Researcher: This site mixes greasy side chains with charges of both signs, so a binder has to cover hydrophobic surface without stranding a charge away from water. The target is a lipocalin-like domain-containing protein from Capnocytophaga canimorsus, and the binder is a nanobody, numbered sequentially along its chain.

Target sequence: MNKLTVFIFVLLLGCQKLPSVQKTDLLGVWQLEAIRVGGKAINLSGKPMDLGNCLSQATLTFKENNVKITAYPTAYDCEDSEVIENELPYEIKKNEIILAGKKVHKIIKGKLVMETQRDGLTYLTIYKKVSS

Starting nanobody: EVQLVESGGGLVRAGGSLRLSCAASLRTSYIRVVAMGWFRQDPGKEREFVAAIGMLTGRTSYPDSVKGRFTISKDNARNAVYLQMNNLKPEDTAVYYCAVIVFSFVGQQPEYYWGQGTQVTVSS

Folding the sequences together gives this model.
Amino acid sequence: MNKLTVFIFVLLLGCQKLPSVQKTDLLGVWQLEAIRVGGKAINLSGKPMDLGNCLSQATLTFKENNVKITAYPTAYDCEDSEVIENELPYEIKKNEIILAGKKVHKIIKGKLVMETQRDGLTYLTIYKKVSS
Amino acid sequence: EVQLVESGGGLVRAGGSLRLSCAASLRTSYIRVVAMGWFRQDPGKEREFVAAIGMLTGRTSYPDSVKGRFTISKDNARNAVYLQMNNLKPEDTAVYYCAVIVFSFVGQQPEYYWGQGTQVTVSS
């Protein structure tokens, strides 16, 4: 991640005035690109996870009213994993994309980003658009 | 989001057999059961792995202490697993816990759930 991307994450965690999400920018296929783990929203020293395994194959396919989520939940060596899929409704509210009324995503410099908390740590899950 | 219902425990003499059952009730359509299994625990000791089955693949796993005596099987339509325990020994006496791994589509991550446990007592 470059310095501009880190600056945008700081804005997400404590700032305002992000542009509204446009549906035309959202529609299409997004592929998991990175998961970052750190104690702070601006942890520039966090190492990207190795995405050379089956986790890198997870996708979000945004349609008009639903998002299809494709995952490989058991990723030992990818051969022991079958694809699973489900569709969830989403809403766009200003700069946020809300999945099933619960999980918030934002578009930041062309990336789809979700922040979650787990065991006292902040996780950033980052998707890149791979088709419209 | 998941409730586990366990049954089948009890008292049996050494050399006997018991069959444990566990079914997962899902409270949302946004999760999928991906694995189920059994652990056991003696009072004052750590929980010990007993058996697991991949609900998508059917692949099973057992420690050496139960191989050849215990068999896990599944019913995907009911999100259920069964543990057939044969040639039981006093050392198999424990509380047996059902465990499930689900994938949460909303959270885009795995989640883990445990049953309340069922007592198995093997008398000599």

Modeller: Every structure and binding outcome here is a computer prediction, not a measurement. Each mutant is compared with its parent, the best design so far.

Researcher: Imagine the nanobody with V34P and V106D. How does its affinity compare?

Modeller: Predicted affinity is far lower. In the parent, CDR1's Val34 rests on target Pro73, and CDR3's Val106 on target Leu88 and Lys103. The mutant has no reliable pose. Proline may distort its loop, or aspartate may be costly beside leucine.

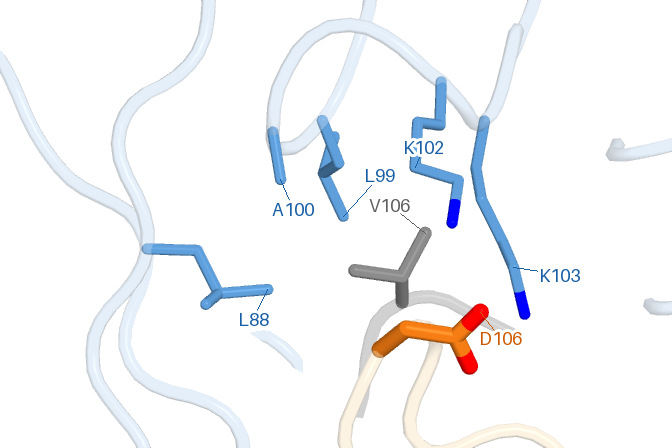
V106D near target Leu88 and Lys103, with the old side chain gray, the new one orange and target residues blue. Here and below, any dashes link polar atoms that lie close in one sampled model; the text follows the consensus of the predictions, so the two can differ.

Researcher: How would it fare with T57S and I101K?

Modeller: Likely better, and this becomes the parent. CDR2 position 57 only grazes target Asp80 either way. In CDR3, Ile101 has no steady partner, whereas lysine lies against target Leu51 and hydrogen-bonds to the Thr74 backbone. That plausibly helps, though neither mutation is seen alone.

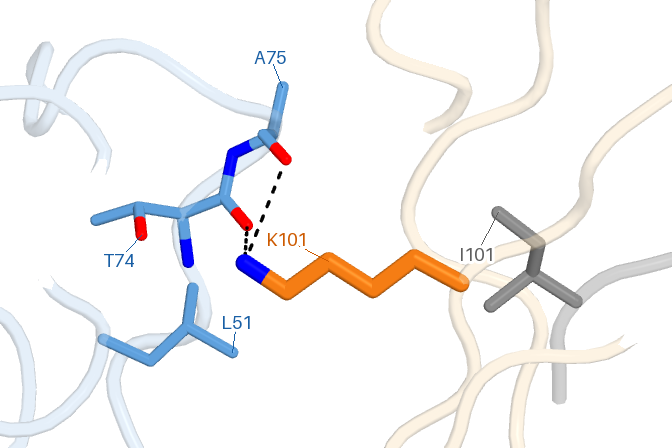
I101K with target Leu51, Thr74 and Ala75.

Researcher: What do G107N and Q108G in CDR3 do to binding strength?

Modeller: It is predicted to decrease. The binder's Asn107 gains a hydrogen bond to target Lys103, but glycine gives up Gln108's hydrogen bonds to target His105 and Tyr127 and its packing on Met114. The loss seems to outweigh the gain.

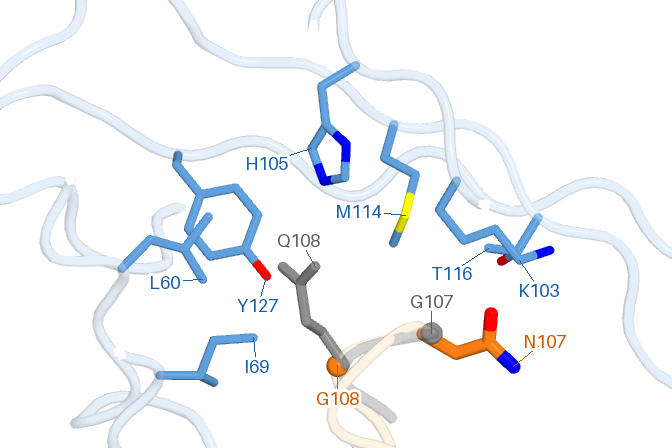
Q108G and G107N with target Lys103, His105, Met114 and Tyr127.

Researcher: How does affinity compare with Q108E and E111D?

Modeller: It is predicted to be much lower, with no dependable pose. The parent's Glu111, in CDR3, has no steady contact, so suspicion falls on position 108. Glutamate keeps glutamine's shape but loses its hydrogen-bond donor and brings a charge beside target Met114.

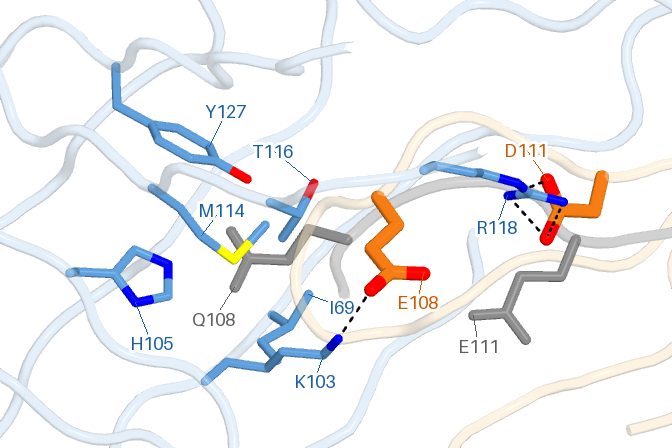
Q108E and E111D with target His105, Met114, Arg118 and Tyr127.

Researcher: How would T60Y and P110A fare?

Modeller: Likely on par, so the parent stays. CDR2 position 60 skims target Tyr76 either way. In CDR3, Pro110 has no steady contact and alanine only brushes target Arg118. The binder's Val106 slips off target Lys103 at no evident cost.

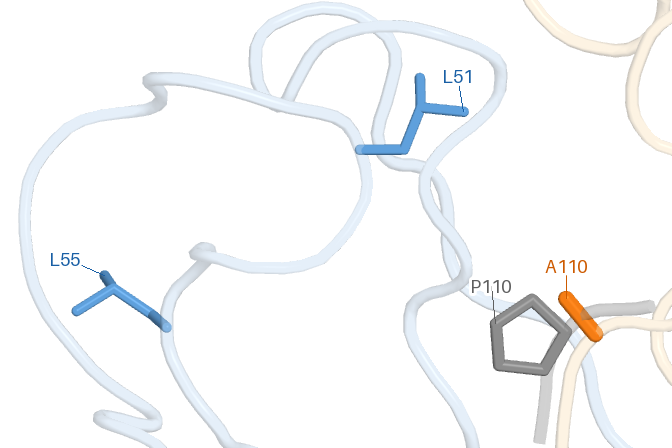
P110A with target Leu51 and Leu55.

Researcher: What is the impact of S61A, F105H and Y112F?

Modeller: Predicted binding strength falls sharply, and the pose is uncertain. In the parent, CDR2's Ser61 meets target Tyr76 and CDR3's Tyr112 meets target Leu51, while Phe105 spreads across target Ile69 and the strand running from Ile84 to Leu88. Polar histidine probably suits that patch poorly, though the other mutations may contribute.

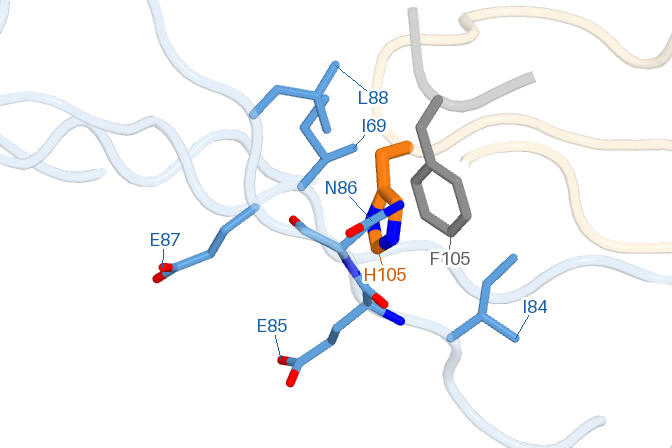
F105H laid onto the parent's pose, with target Ile69, Ile84, Asn86 and Leu88.

Researcher: Imagine L56V, K101R and P110G. Where does affinity end up?

Modeller: Lower, by prediction, and the pose shifts. CDR2 position 56 moves from target Ile84 to Glu82, Arg101 loses lysine's bond to the target Thr74 backbone, and Gly110 adds little. New packing on target Met49, Asp50 and Leu51 apparently fails to offset the losses, which include the binder's Gln108 leaving target His105 and Met114.

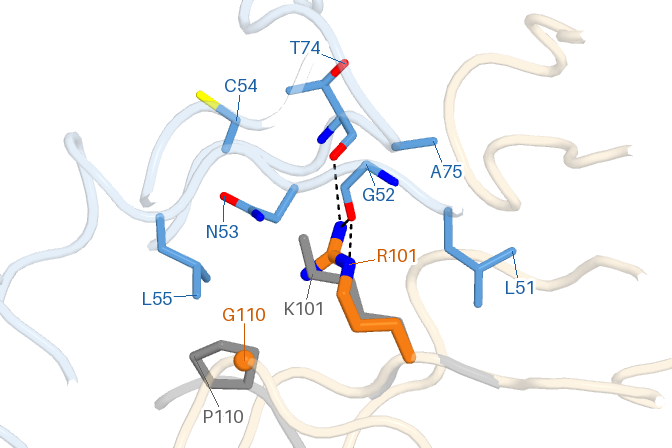
K101R and P110G, with the old binder laid onto the new pose, near target Leu51, Gly52, Asn53 and Thr74.

Researcher: How would the binder fare with R32Q and G54R?

Modeller: Likely better, and both are carried forward. CDR1 position 32 lies on target Ile84 either way. In CDR2, Gly54 offers almost nothing, while arginine reaches target Thr74 and Glu82 and hydrogen-bonds to the Thr74 backbone. The binder's Val34 also gains target Thr74, and Ser57 bonds to target Glu82, suggesting a closer fit along this edge.

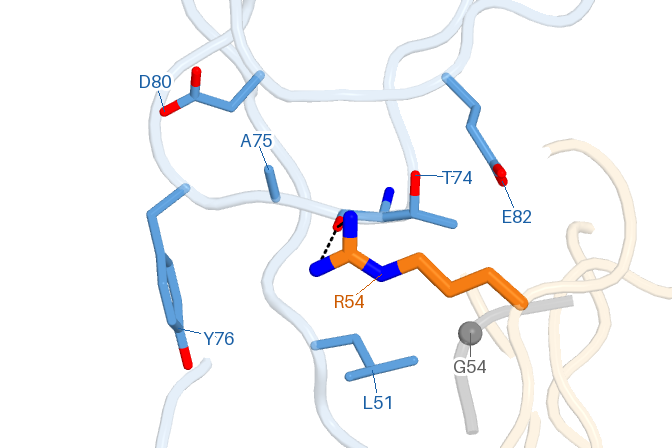
G54R with target Thr74, Ala75, Tyr76 and Glu82.

Researcher: What happens to binding strength with Y30W, L56E and S57F?

Modeller: A large decrease is predicted. CDR1's Trp30 keeps tyrosine's contacts with target Leu88 and Ala100 and adds Asn86 and Pro89. However, Glu56 leaves target Ile84 and sets a negative charge beside Glu82, while Phe57 loses the serine side chain's bond to that glutamate. Repulsion plausibly outweighs the extra coverage.

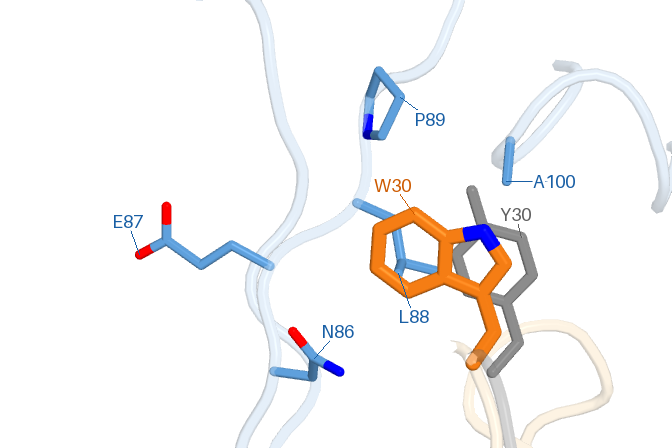
Y30W with target Asn86, Leu88, Pro89 and Ala100.

Researcher: How does affinity compare with K101L and G107D?

Modeller: Predicted affinity is roughly unchanged, and the parent stays. Leucine cannot make the bonds that the binder's Lys101 now forms with the backbone of target Gly52 and Pro73. Aspartate, replacing a nearly idle glycine, forms a salt bridge with target Lys103. The effects may cancel.

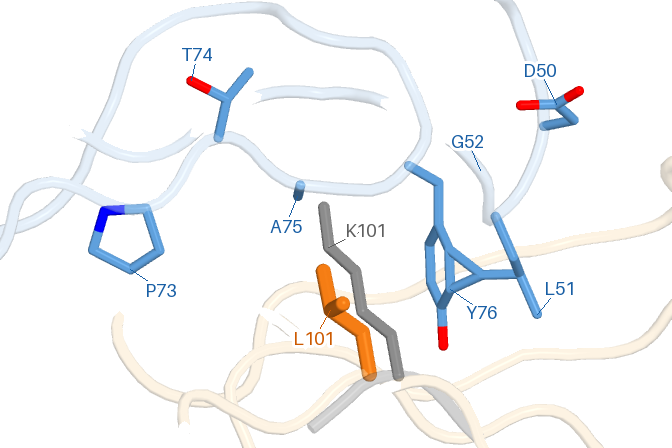
K101L with target Gly52, Pro73, Thr74 and Ala75.

Researcher: How would Y30M and F105L fare?

Modeller: Likely far worse, with no trustworthy pose. The parent's Tyr30 covers target Leu88 and Ala100, and its Phe105 covers target Ile69 and Ile84 through Asn86. Both replacements are hydrophobic, so a broad, flat ring may matter at one or both positions.

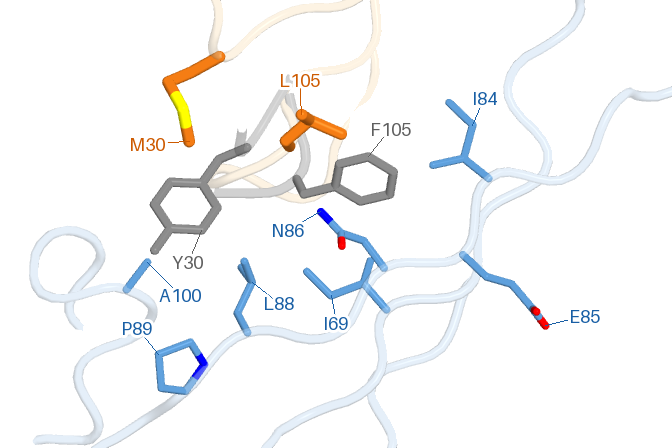
F105L and Y30M with target Ile69, Ile84, Leu88 and Ala100.

Researcher: What is the impact of G37I and V100T?

Modeller: Computed binding strength decreases. The parent's Gly37 in CDR1 and Val100 in CDR3 both just brush target Met49. Isoleucine gains contact with target Leu51, and threonine has no steady partner. These contacts don't explain the drop.

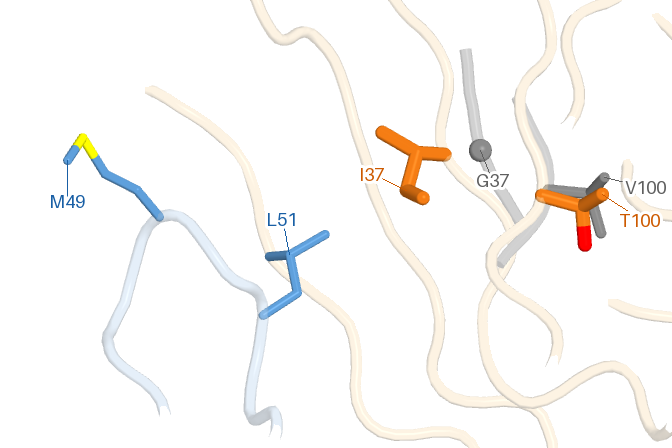
G37I and V100T with target Met49 and Leu51.

Researcher: Imagine L56Y and Y112F. How does affinity compare?

Modeller: It is predicted to be lower. The binder's Tyr56 meets target Glu82 and Ile84 as leucine does, but nearby Arg54 stops packing against target Thr74 and Glu82, perhaps crowded by the ring. Phe112 also loses the contact that tyrosine now makes with target Lys47.

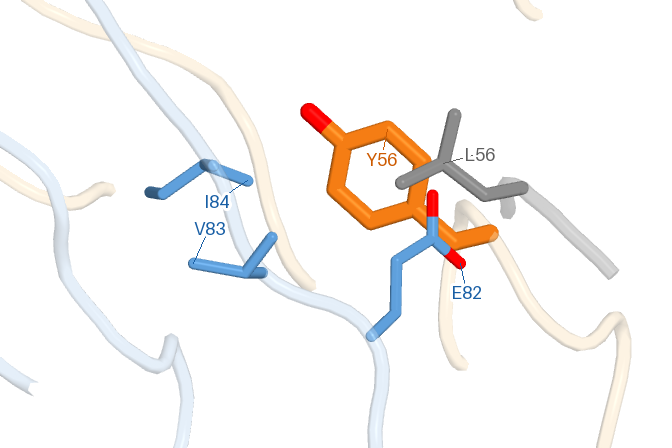
L56Y with target Glu82, Val83 and Ile84.

Researcher: How would the binder fare with R54L, F103Y and G107D?

Modeller: Likely better, making this the new parent. Leu54 gives up arginine's hydrogen bond but still lies against target Thr74 and Glu82. CDR3's Tyr103 covers target Ala71 and Ile84 as phenylalanine does. Asp107 forms salt bridges with target Lys103 and Arg118, this time with the binder's Lys101 retained. That charge pairing is a plausible contributor, though it isn't isolated.

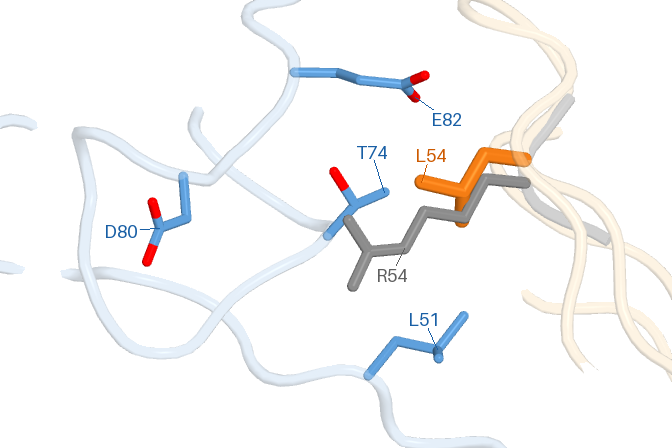
R54L with target Thr74, Asp80 and Glu82.

Researcher: What do L56K and Y103F do to binding strength?

Modeller: It is predicted to be essentially unaffected, so neither is kept. Lys56 stays against target Glu82 and adds a bond to the Val83 backbone, while the binder's Phe39 loses target Met49 and its Lys101 loses target Asp50. Either ring at 103 covers target Ala71 and Ile84, so the hydroxyl looks dispensable.

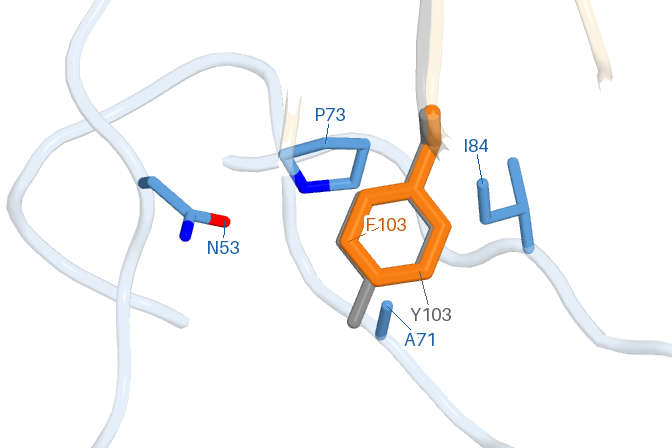
Y103F with target Ala71, Pro73 and Ile84.

Researcher: How does affinity compare with L56F, V106L and E111S?

Modeller: Predicted affinity is lower. Phe56 adds a backbone hydrogen bond with target Glu82, and Leu106 reaches target Leu88 as well as Lys103. But serine removes the salt bridge that the binder's Glu111 now makes with target Arg118, and its Phe39 and Ala99 leave target Met49. Those losses may dominate.

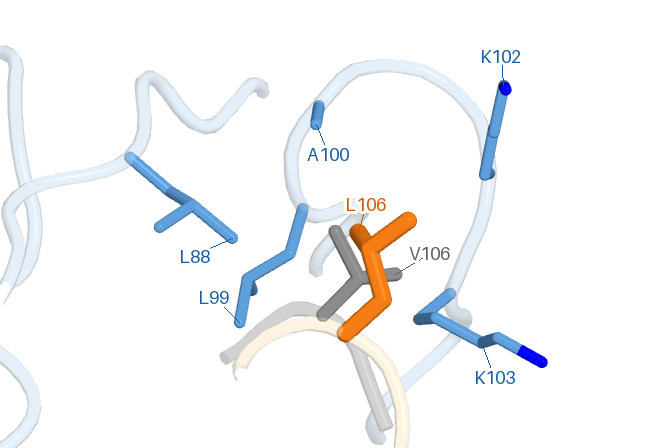
V106L with target Leu88, Ala100 and Lys103.

Researcher: How would V34W and S57N fare?

Modeller: Likely much worse. The binder's Asn57 preserves serine's bonds to target Glu82. Trp34 keeps target Pro73 and Thr74 but loses valine's contact with Ile84. The binder's Leu54 also leaves target Thr74 and Glu82, and Phe39 leaves target Met49, suggesting that the bulky ring pries the surfaces apart.

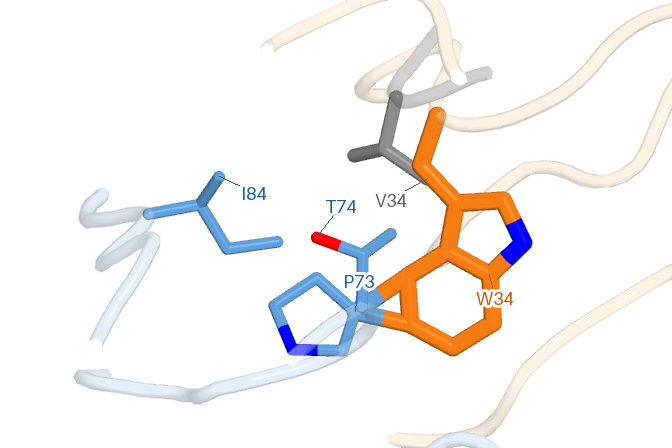
V34W with target Pro73, Thr74 and Ile84.

Researcher: Which design comes out best overall?

Modeller: The one carrying R32Q, G54L, T57S, I101K, F103Y and G107D relative to the start. It is predicted to bind far better than the starting nanobody, with a confidently modelled interface.

Final nanobody: EVQLVESGGGLVRAGGSLRLSCAASLRTSYIQVVAMGWFRQDPGKEREFVAAILMLSGRTSYPDSVKGRFTISKDNARNAVYLQMNNLKPEDTAVYYCAVKVYSFVDQQPEYYWGQGTQVTVSS

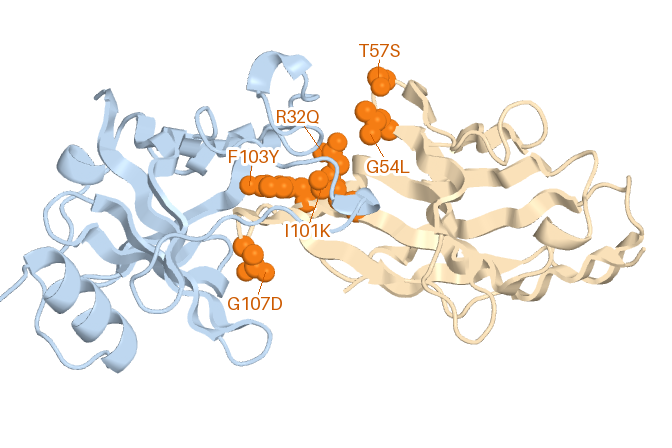
The final complex, with the target pale blue, the binder pale orange and side chains that differ from the start as orange spheres.

Researcher: So what does this target want from a binder?

Modeller: The predictions favor aromatic rings over its hydrophobic patches: the binder's Phe105 on target Ile69 and Ile84, phenylalanine or tyrosine at 103 on target Ala71 and Ile84, and Tyr30 on target Leu88 and Ala100. Compact valines suit binder positions 34 and 106, and a side chain long enough to reach target Thr74 and Glu82 suits 54.

Around these, they favor matched polar groups. The binder's Gln108 bonds to target His105 and Tyr127, Lys101 to the target backbone around Gly52 and Pro73, and Ser57 to target Glu82, while Asp107 and Glu111 face the basic patch of target Lys103 and Arg118.

They disfavor acids at binder positions 56, 106 and 108, large rings at 34 and 56, and replacing Phe105 with histidine or leucine. Since the mutations come in groups, each of these preferences is an inference.